Engineer: The target is a polymerase nucleotidyl transferase domain-containing protein.

Target sequence: MNRAEALKKLRTFAGALRARGATSLYLFGSTAKDKAGANSDLDLFIDYDPRGKFNAFDLVASKRLLEEGLGVGVDLTTRKGLHPLIRKRVEAEAKRVF

Starting binder: SNYTKKELQKIQKKLQEMIFEVAKIMGKKITLEEYVEIALIVVDKIVEEGLSTEEAVEFLASILGKKWGNYKEIKELLEKLAAQ

The predicted pose of the binder on its target:
């Protein structure tokens, strides 16, 4: 899946993800750099309101929703869940979905 | 330092899956911050000290055992999950 296709498809999930408590969604990794193979997993991170009710089960449910809807594997984490060694580089390369 | 970025992400993802499954099996609550932070702590320990899988499982079990009790049961669950 190329970057433009991924961003377009991911945007169709904005309502469902916001309803769970996500405030933003970002695409990063090989797909964000337009270097992904046809069946490459999507690398995503979200922001959420830390005072809200979004928890680890919501993150896993959101991952599964995206996998079912997109038909590819999804690696979904939070901004703080990005490993420190890659966090600044990932934030710089990330493409905002919503 | 001998790990690629992709290897670190894969290790972190596996650890998060294991933490989630133990919490689910034991009926324990885990916040999103705990879910991601505990995995990163273990990844950092693996990288800094060159931990084996067995040592990493023991370290994770110590963290979760301090949080929820039942260290032996948690360690056994983590060993099974790590083997998958």
């Amino acid at each position: 899946m190329n970057r433009a296709e991924a961003l377009k498809k991911l945007r169709t999930f904005a309502g469902a993800l916001r309803a769970r408590g996500a405030t933003s969604l970002y695409l990063f990794g090989s797909t964000a750099k337009d270097k992904a193979g046809a069946n490459s997993d999507l690398d995503l991170f979200i922001d959420y309101d830390p005072r809200g009710k979004f928890n680890a089960f919501d993150l896993v449910a959101s991952k599964r929703l995206l996998e079912e809807g997109l038909g590819v594997g999804v690696d979904l984490t939070t901004r703080k869940g990005l490993h420190p060694l890659i966090r600044k580089r990932v934030e710089a390369e990330a493409k905002r979905v919503f | 330092s001998n790990y690629t970025k992709k290897e670190l992400q894969k290790i972190q993802k596996k650890l998060q899956e294991m933490i989630f499954e133990v919490a689910k099996i034991m009926g324990k609550k885990i916040t999103l911050e705990e879910y991601v932070e505990i995995a990163l702590i273990v990844v950092d320990k693996i990288v800094e000290e060159g931990l084996s899988t067995e040592e990493a499982v023991e370290f994770l079990a110590s963290i979760l055992g301090k949080k929820w009790g039942n260290y032996k049961e948690i360690k056994e669950l983590l060993e099974k999950l790590a083997a998958q």

Analyst: All structures and outcomes here come from computer prediction, with nothing measured in a lab.

Engineer: What happens with I30Y and D44Q in the binder?

Analyst: The modelled interface deteriorates, so the starting design remains the baseline. Binder Ile30, in a loop, only grazes target Ala56, while Asp44 on helix 2 hydrogen-bonds to target His83. The candidate has no reliable predicted placement, and neither substitution can be blamed alone.

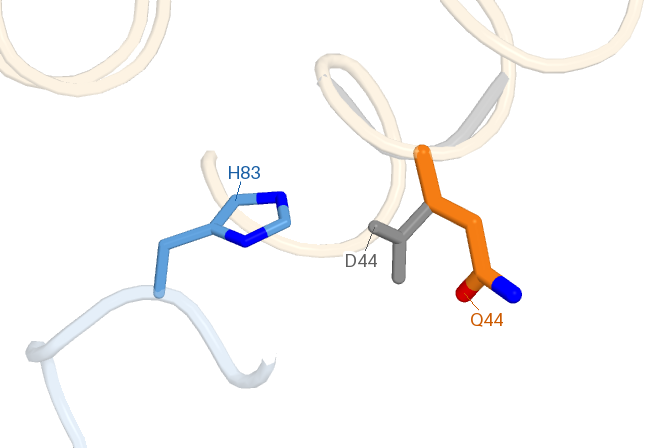
D44Q overlaid on the baseline pose near target His83, with the old side chain gray, the new one orange and target residues blue. These views use one predicted model apiece and draw its polar contacts as dashes; the text goes by what most predictions agree on, which may be fewer bonds.

Engineer: What about F20Y on helix 1?

Analyst: Predicted binding is about the same, and Phe20 stays. Both rings rest against target Phe57 and Val60, so the added hydroxyl seems to offer this hydrophobic patch nothing extra.

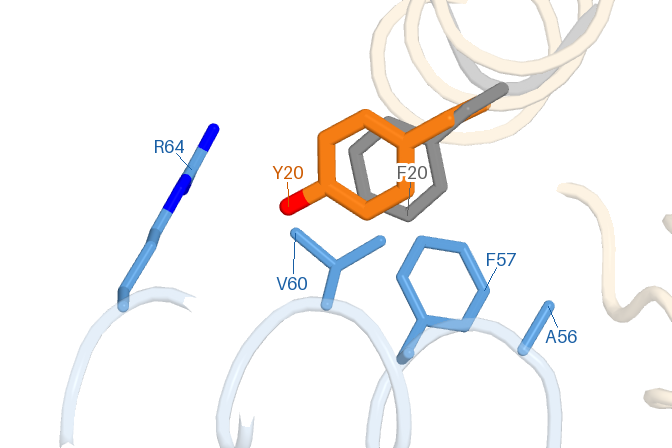
F20Y beside target Ala56, Phe57, Val60 and Arg64.

Engineer: And L40K with V43E, both on helix 2?

Analyst: This candidate is predicted to bind more weakly and is dropped. Binder Leu40 lies against target Gly81 and His83, and Val43 just reaches that histidine. The new contacts are uncertain, but partly burying two charges may be costly.

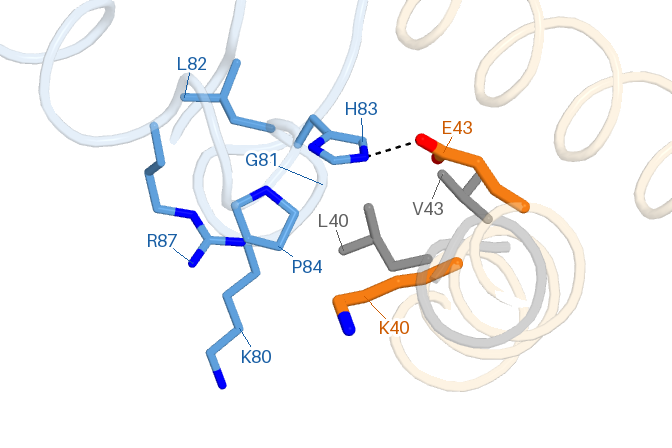
L40K and V43E near target Gly81, His83 and Pro84.

Engineer: How does L40F fare with D44S?

Analyst: The pair is predicted to impair binding, so the baseline holds. No dependable pose emerges. Phenylalanine might crowd the target's Gly81–His83 loop, or serine might miss aspartate's hydrogen bond, but the effects cannot be separated.

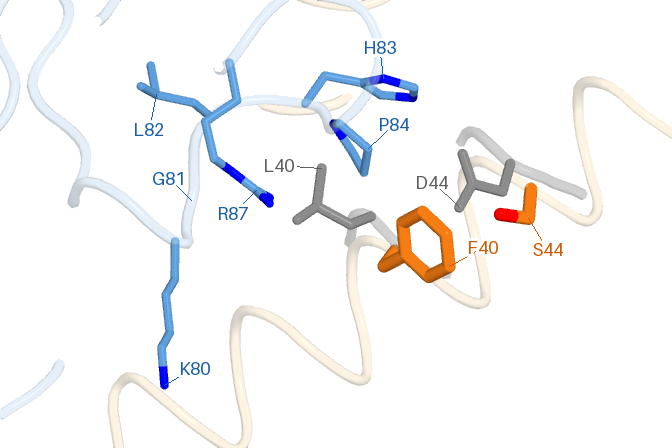
L40F and D44S near target Gly81, His83 and Pro84.

Engineer: What does V43I do alone?

Analyst: It leaves the modelled interface essentially unchanged and is not kept. Despite its extra carbon, isoleucine only brushes target His83, as valine does.

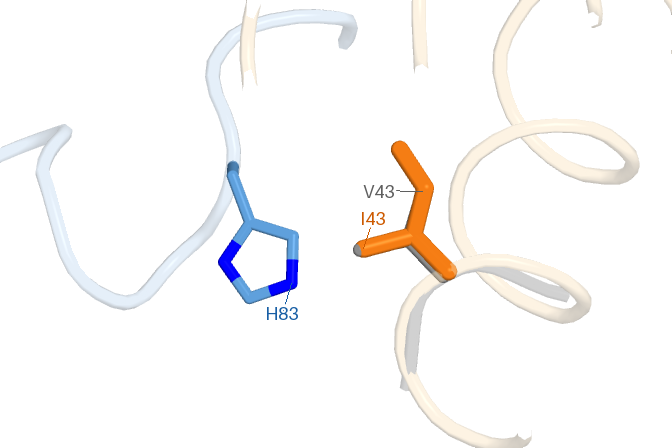
V43I beside target His83.

Engineer: And Q9V on helix 1?

Analyst: Expected binding stays level, so Gln9 remains. Glutamine sits against target Ile86, whereas valine only skims target His83 and Ile86. That packing appears dispensable here.

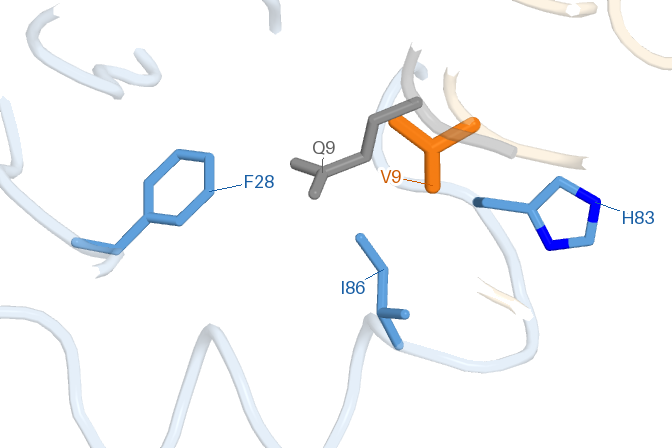
Q9V near target Phe28, His83 and Ile86.

Engineer: What comes of L32R with L40K?

Analyst: This is expected to be a weaker binder and is set aside. Binder Leu32, on helix 2, nestles among target Tyr48, Phe54, Asn55, Leu59 and Thr78. A charge plausibly suits that largely hydrophobic site poorly, but binder Leu40 is replaced too, and the candidate cannot be placed with confidence.

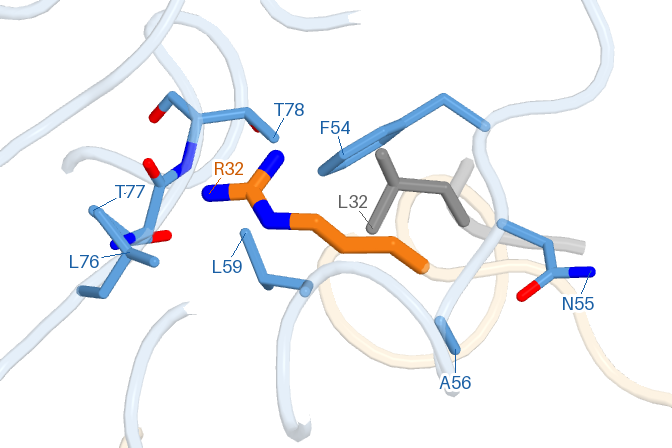
L32R overlaid on the baseline pose near target Phe54, Asn55, Leu59 and Thr78.

Engineer: What about D44T by itself?

Analyst: The modelled interface deteriorates, and Asp44 stays. With no trustworthy pose, the fate of the hydrogen bond to target His83 is unknown. Neutral, branched threonine may hold that histidine less readily than aspartate does.

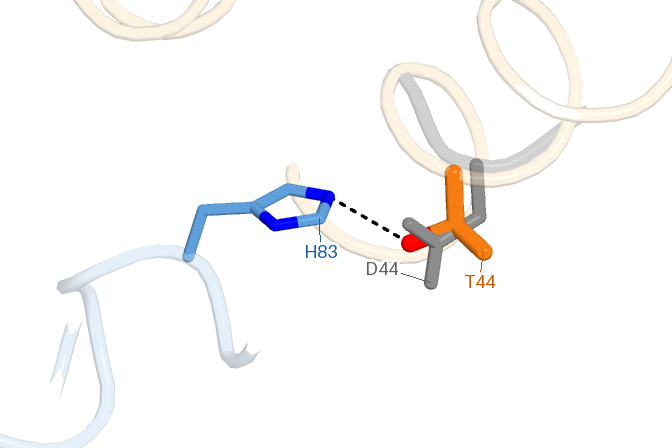
D44T beside target His83.

Engineer: And D44T together with Q9W?

Analyst: Predicted binding roughly matches the baseline, so neither is adopted. Binder Trp9 trades glutamine's contact with target Ile86 for packing against target Phe28, Asp75 and Thr77 and a hydrogen bond to target Asp43. Binder Thr44 hydrogen-bonds to target His83, and binder Leu8 settles against target Leu85. Threonine can therefore make the bond, and tryptophan's broad ring seems to offset the cost of D44T.

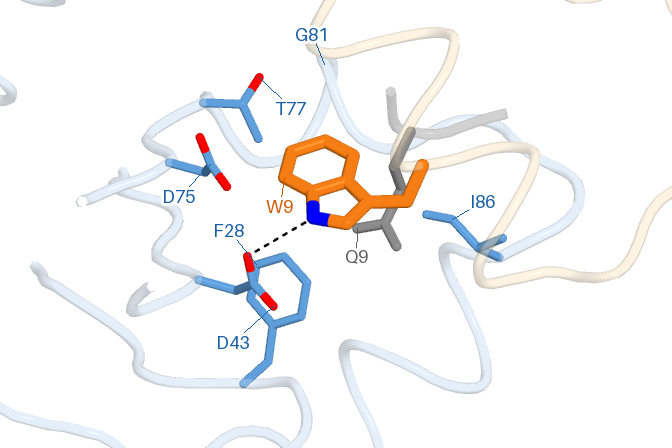
Q9W among target Phe28, Asp43, Asp75 and Thr77.

Engineer: How about E33V on helix 2?

Analyst: It makes little difference to predicted binding, and Glu33 remains. Either side chain only grazes target Tyr48. Binder Val36 gains contact with target Lys80, without evident benefit.

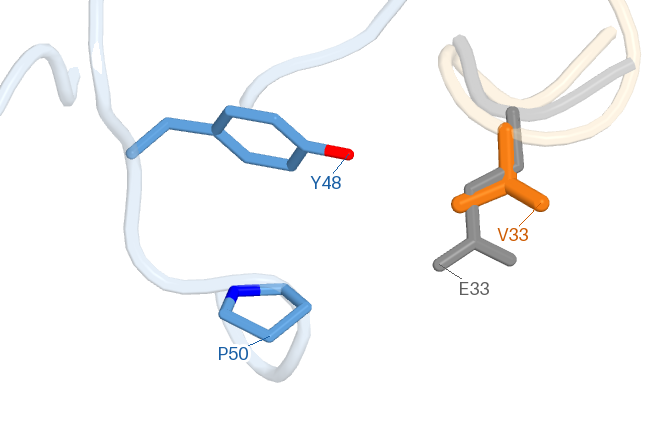
E33V near target Tyr48 and Pro50.

Engineer: What do Q9A and Y35F do together?

Analyst: The modelled interface holds steady, and the baseline is unchanged. Binder Ala9 loses the contact with target Ile86, while Phe35 on helix 2 meets target Ala56 and Leu59 just as tyrosine does. Binder Val36 again reaches target Lys80. Neither the glutamine's amide nor the tyrosine's hydroxyl looks essential.

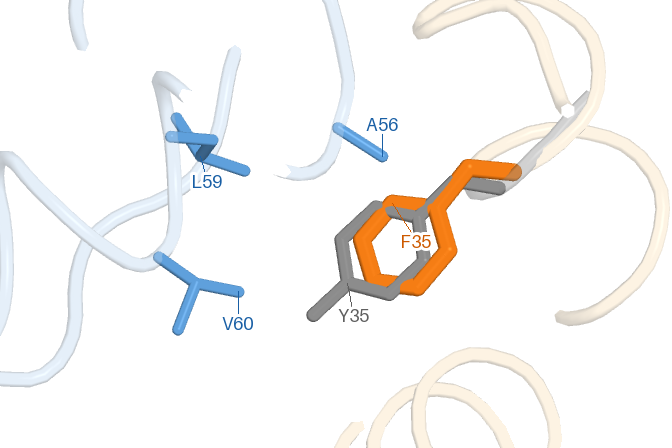
Y35F near target Ala56, Leu59 and Val60.

Engineer: And L32S with V36E?

Analyst: Weaker binding is predicted, so both are discarded. The pose is uncertain, but small, polar serine could leave leucine's site around target Phe54 underfilled. Glutamate also brings a charge to where binder Val36 meets target Gly81, and either change could be responsible.

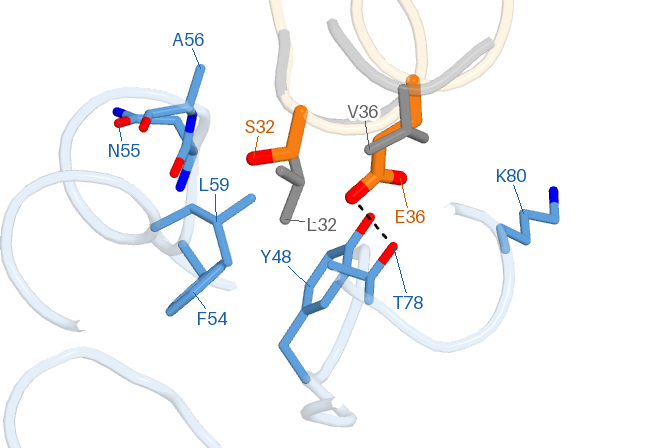
L32S and V36E near target Tyr48, Phe54, Leu59 and Lys80.

Engineer: What about Q16S with L40N?

Analyst: They are predicted to impair binding and are not kept. Binder Gln16, on helix 1, lightly touches target Thr77, while Leu40 covers target Gly81 and His83. Losing that nonpolar cover is a plausible cause, though paired substitutions and an unreliable pose leave it open.

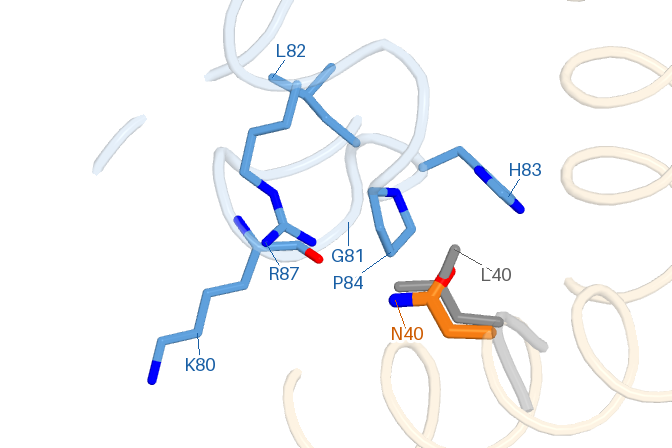
L40N overlaid on the baseline pose near target Gly81, His83 and Pro84.

Engineer: And Q16R alone?

Analyst: The candidate is expected to be a weaker binder, so the baseline stands. Glutamine's slight contact with target Thr77 does not explain this, and there is no dependable pose for arginine. Its bulk or charge may be hard to accommodate.

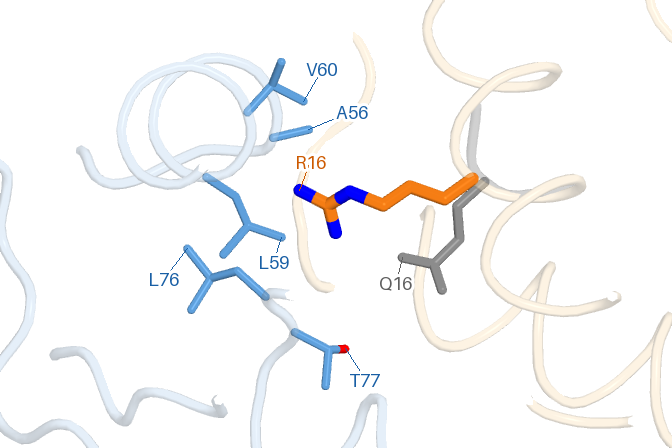
Q16R overlaid on the baseline pose near target Leu59, Leu76 and Thr77.

Engineer: What happens with K5P and L8V, early in helix 1?

Analyst: The modelled interface improves, and this candidate becomes the baseline. Binder Lys5 lies against target Ile86 but close to the positive target Arg89, whereas uncharged Pro5 only skims target Leu85 and Ile86. Binder Val8 packs against target His83 and Leu85, which Leu8 hardly reaches. Elsewhere, binder Val36 gains target Lys80, and binder Tyr35 loses target Leu59.

Relieved repulsion and closer packing could each contribute. Proline is also generally better tolerated near the start of a helix than in its middle.

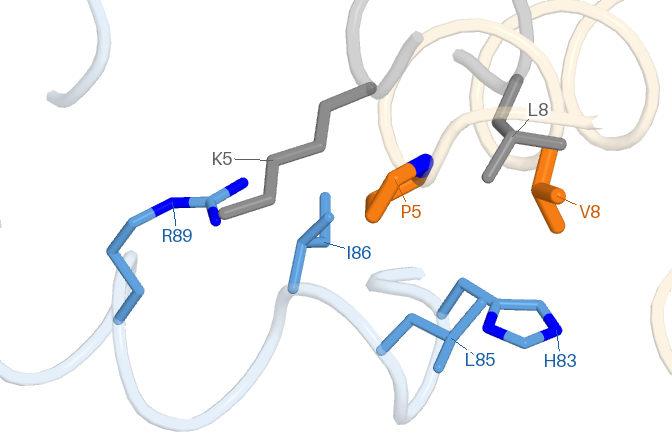
K5P and L8V near target His83, Leu85, Ile86 and Arg89.

Engineer: What does Y35I do on that baseline?

Analyst: It is predicted to bind far more tightly and is carried forward. Yet binder Ile35 only brushes target Ala56, which tyrosine rests against, so its own contacts do not explain the gain.

The new packing lies elsewhere: binder Lys24 meets target Phe57, binder Leu32 meets target Ala56, and binder Glu33 meets target Tyr48 while losing a salt bridge to target Lys80. Removing the bulky ring may let the helices seat better, which would fit the unchanged result when phenylalanine keeps a ring there.

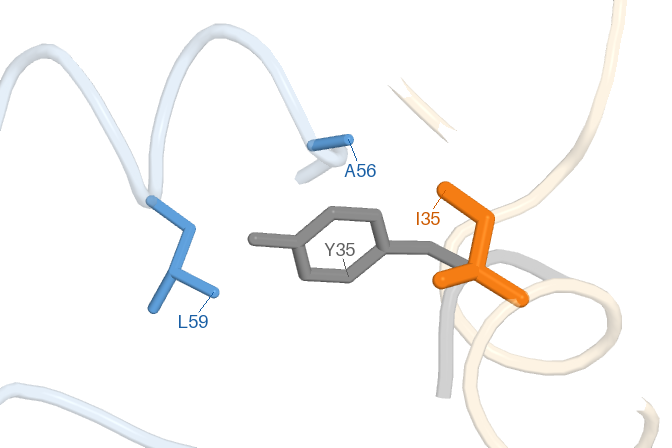
Y35I beside target Ala56 and Leu59.

Engineer: How about Q12Y with Q16M, on helix 1?

Analyst: Together they are predicted to improve binding, and both join the baseline. Binder Gln12 hydrogen-bonds to the backbone of target Gly81 and touches target His83. Tyr12 instead bonds to the backbone of target Lys80 and lies across target Gly81, Leu82 and His83. Binder Met16 presses on target Gly81, which Gln16 only grazes, while binder Val36 loses its contact there.

Glycine leaves its backbone accessible, so a flat ring and a flexible, uncharged chain may cover it well. Neither substitution earns the credit alone.

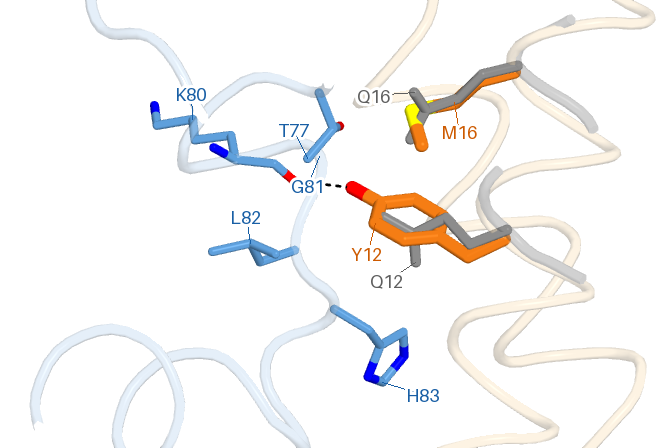
Q12Y and Q16M near target Lys80, Gly81, Leu82 and His83.

Engineer: Which design is best overall?

Analyst: The one carrying K5P, L8V, Q12Y, Q16M and Y35I. Its interface is confidently modelled, and it is expected to be a much stronger binder than the start.

Final sequence: SNYTPKEVQKIYKKLMEMIFEVAKIMGKKITLEEIVEIALIVVDKIVEEGLSTEEAVEFLASILGKKWGNYKEIKELLEKLAAQ

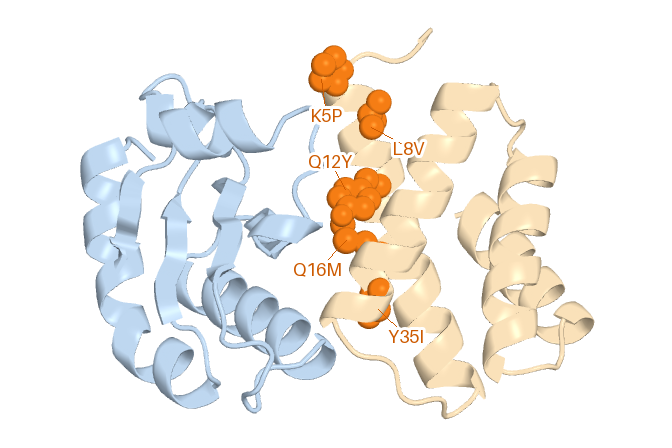
The final complex, with the target pale blue, the binder pale orange and side chains that differ from the start as orange spheres.

Engineer: What does this target want from a binder?

Analyst: The predictions favor covering two areas. Along the target's Lys80–Ile86 stretch, they favor nonpolar binder side chains at Val8, Met16, Val36 and Leu40, a hydrogen-bonding aromatic at Tyr12, and Asp44 as a partner for target His83. An uncharged binder position 5 may help near target Arg89.

On the target surface from Tyr48 to Val60, they favor an aromatic at binder position 20 and leucine at 32, supported by binder Lys24 and by Glu33, which hydrogen-bonds to target Tyr48. The clearest single preference is isoleucine over tyrosine at binder position 35. Binder Lys13 also keeps a salt bridge to target Asp75, though no candidate tests it.

The predictions disfavor arginine at binder position 16 and replacing Asp44 without compensation. They also lean against charged or polar residues at binder positions 32, 36 and 40, and phenylalanine at 40, though that evidence comes entirely from paired substitutions.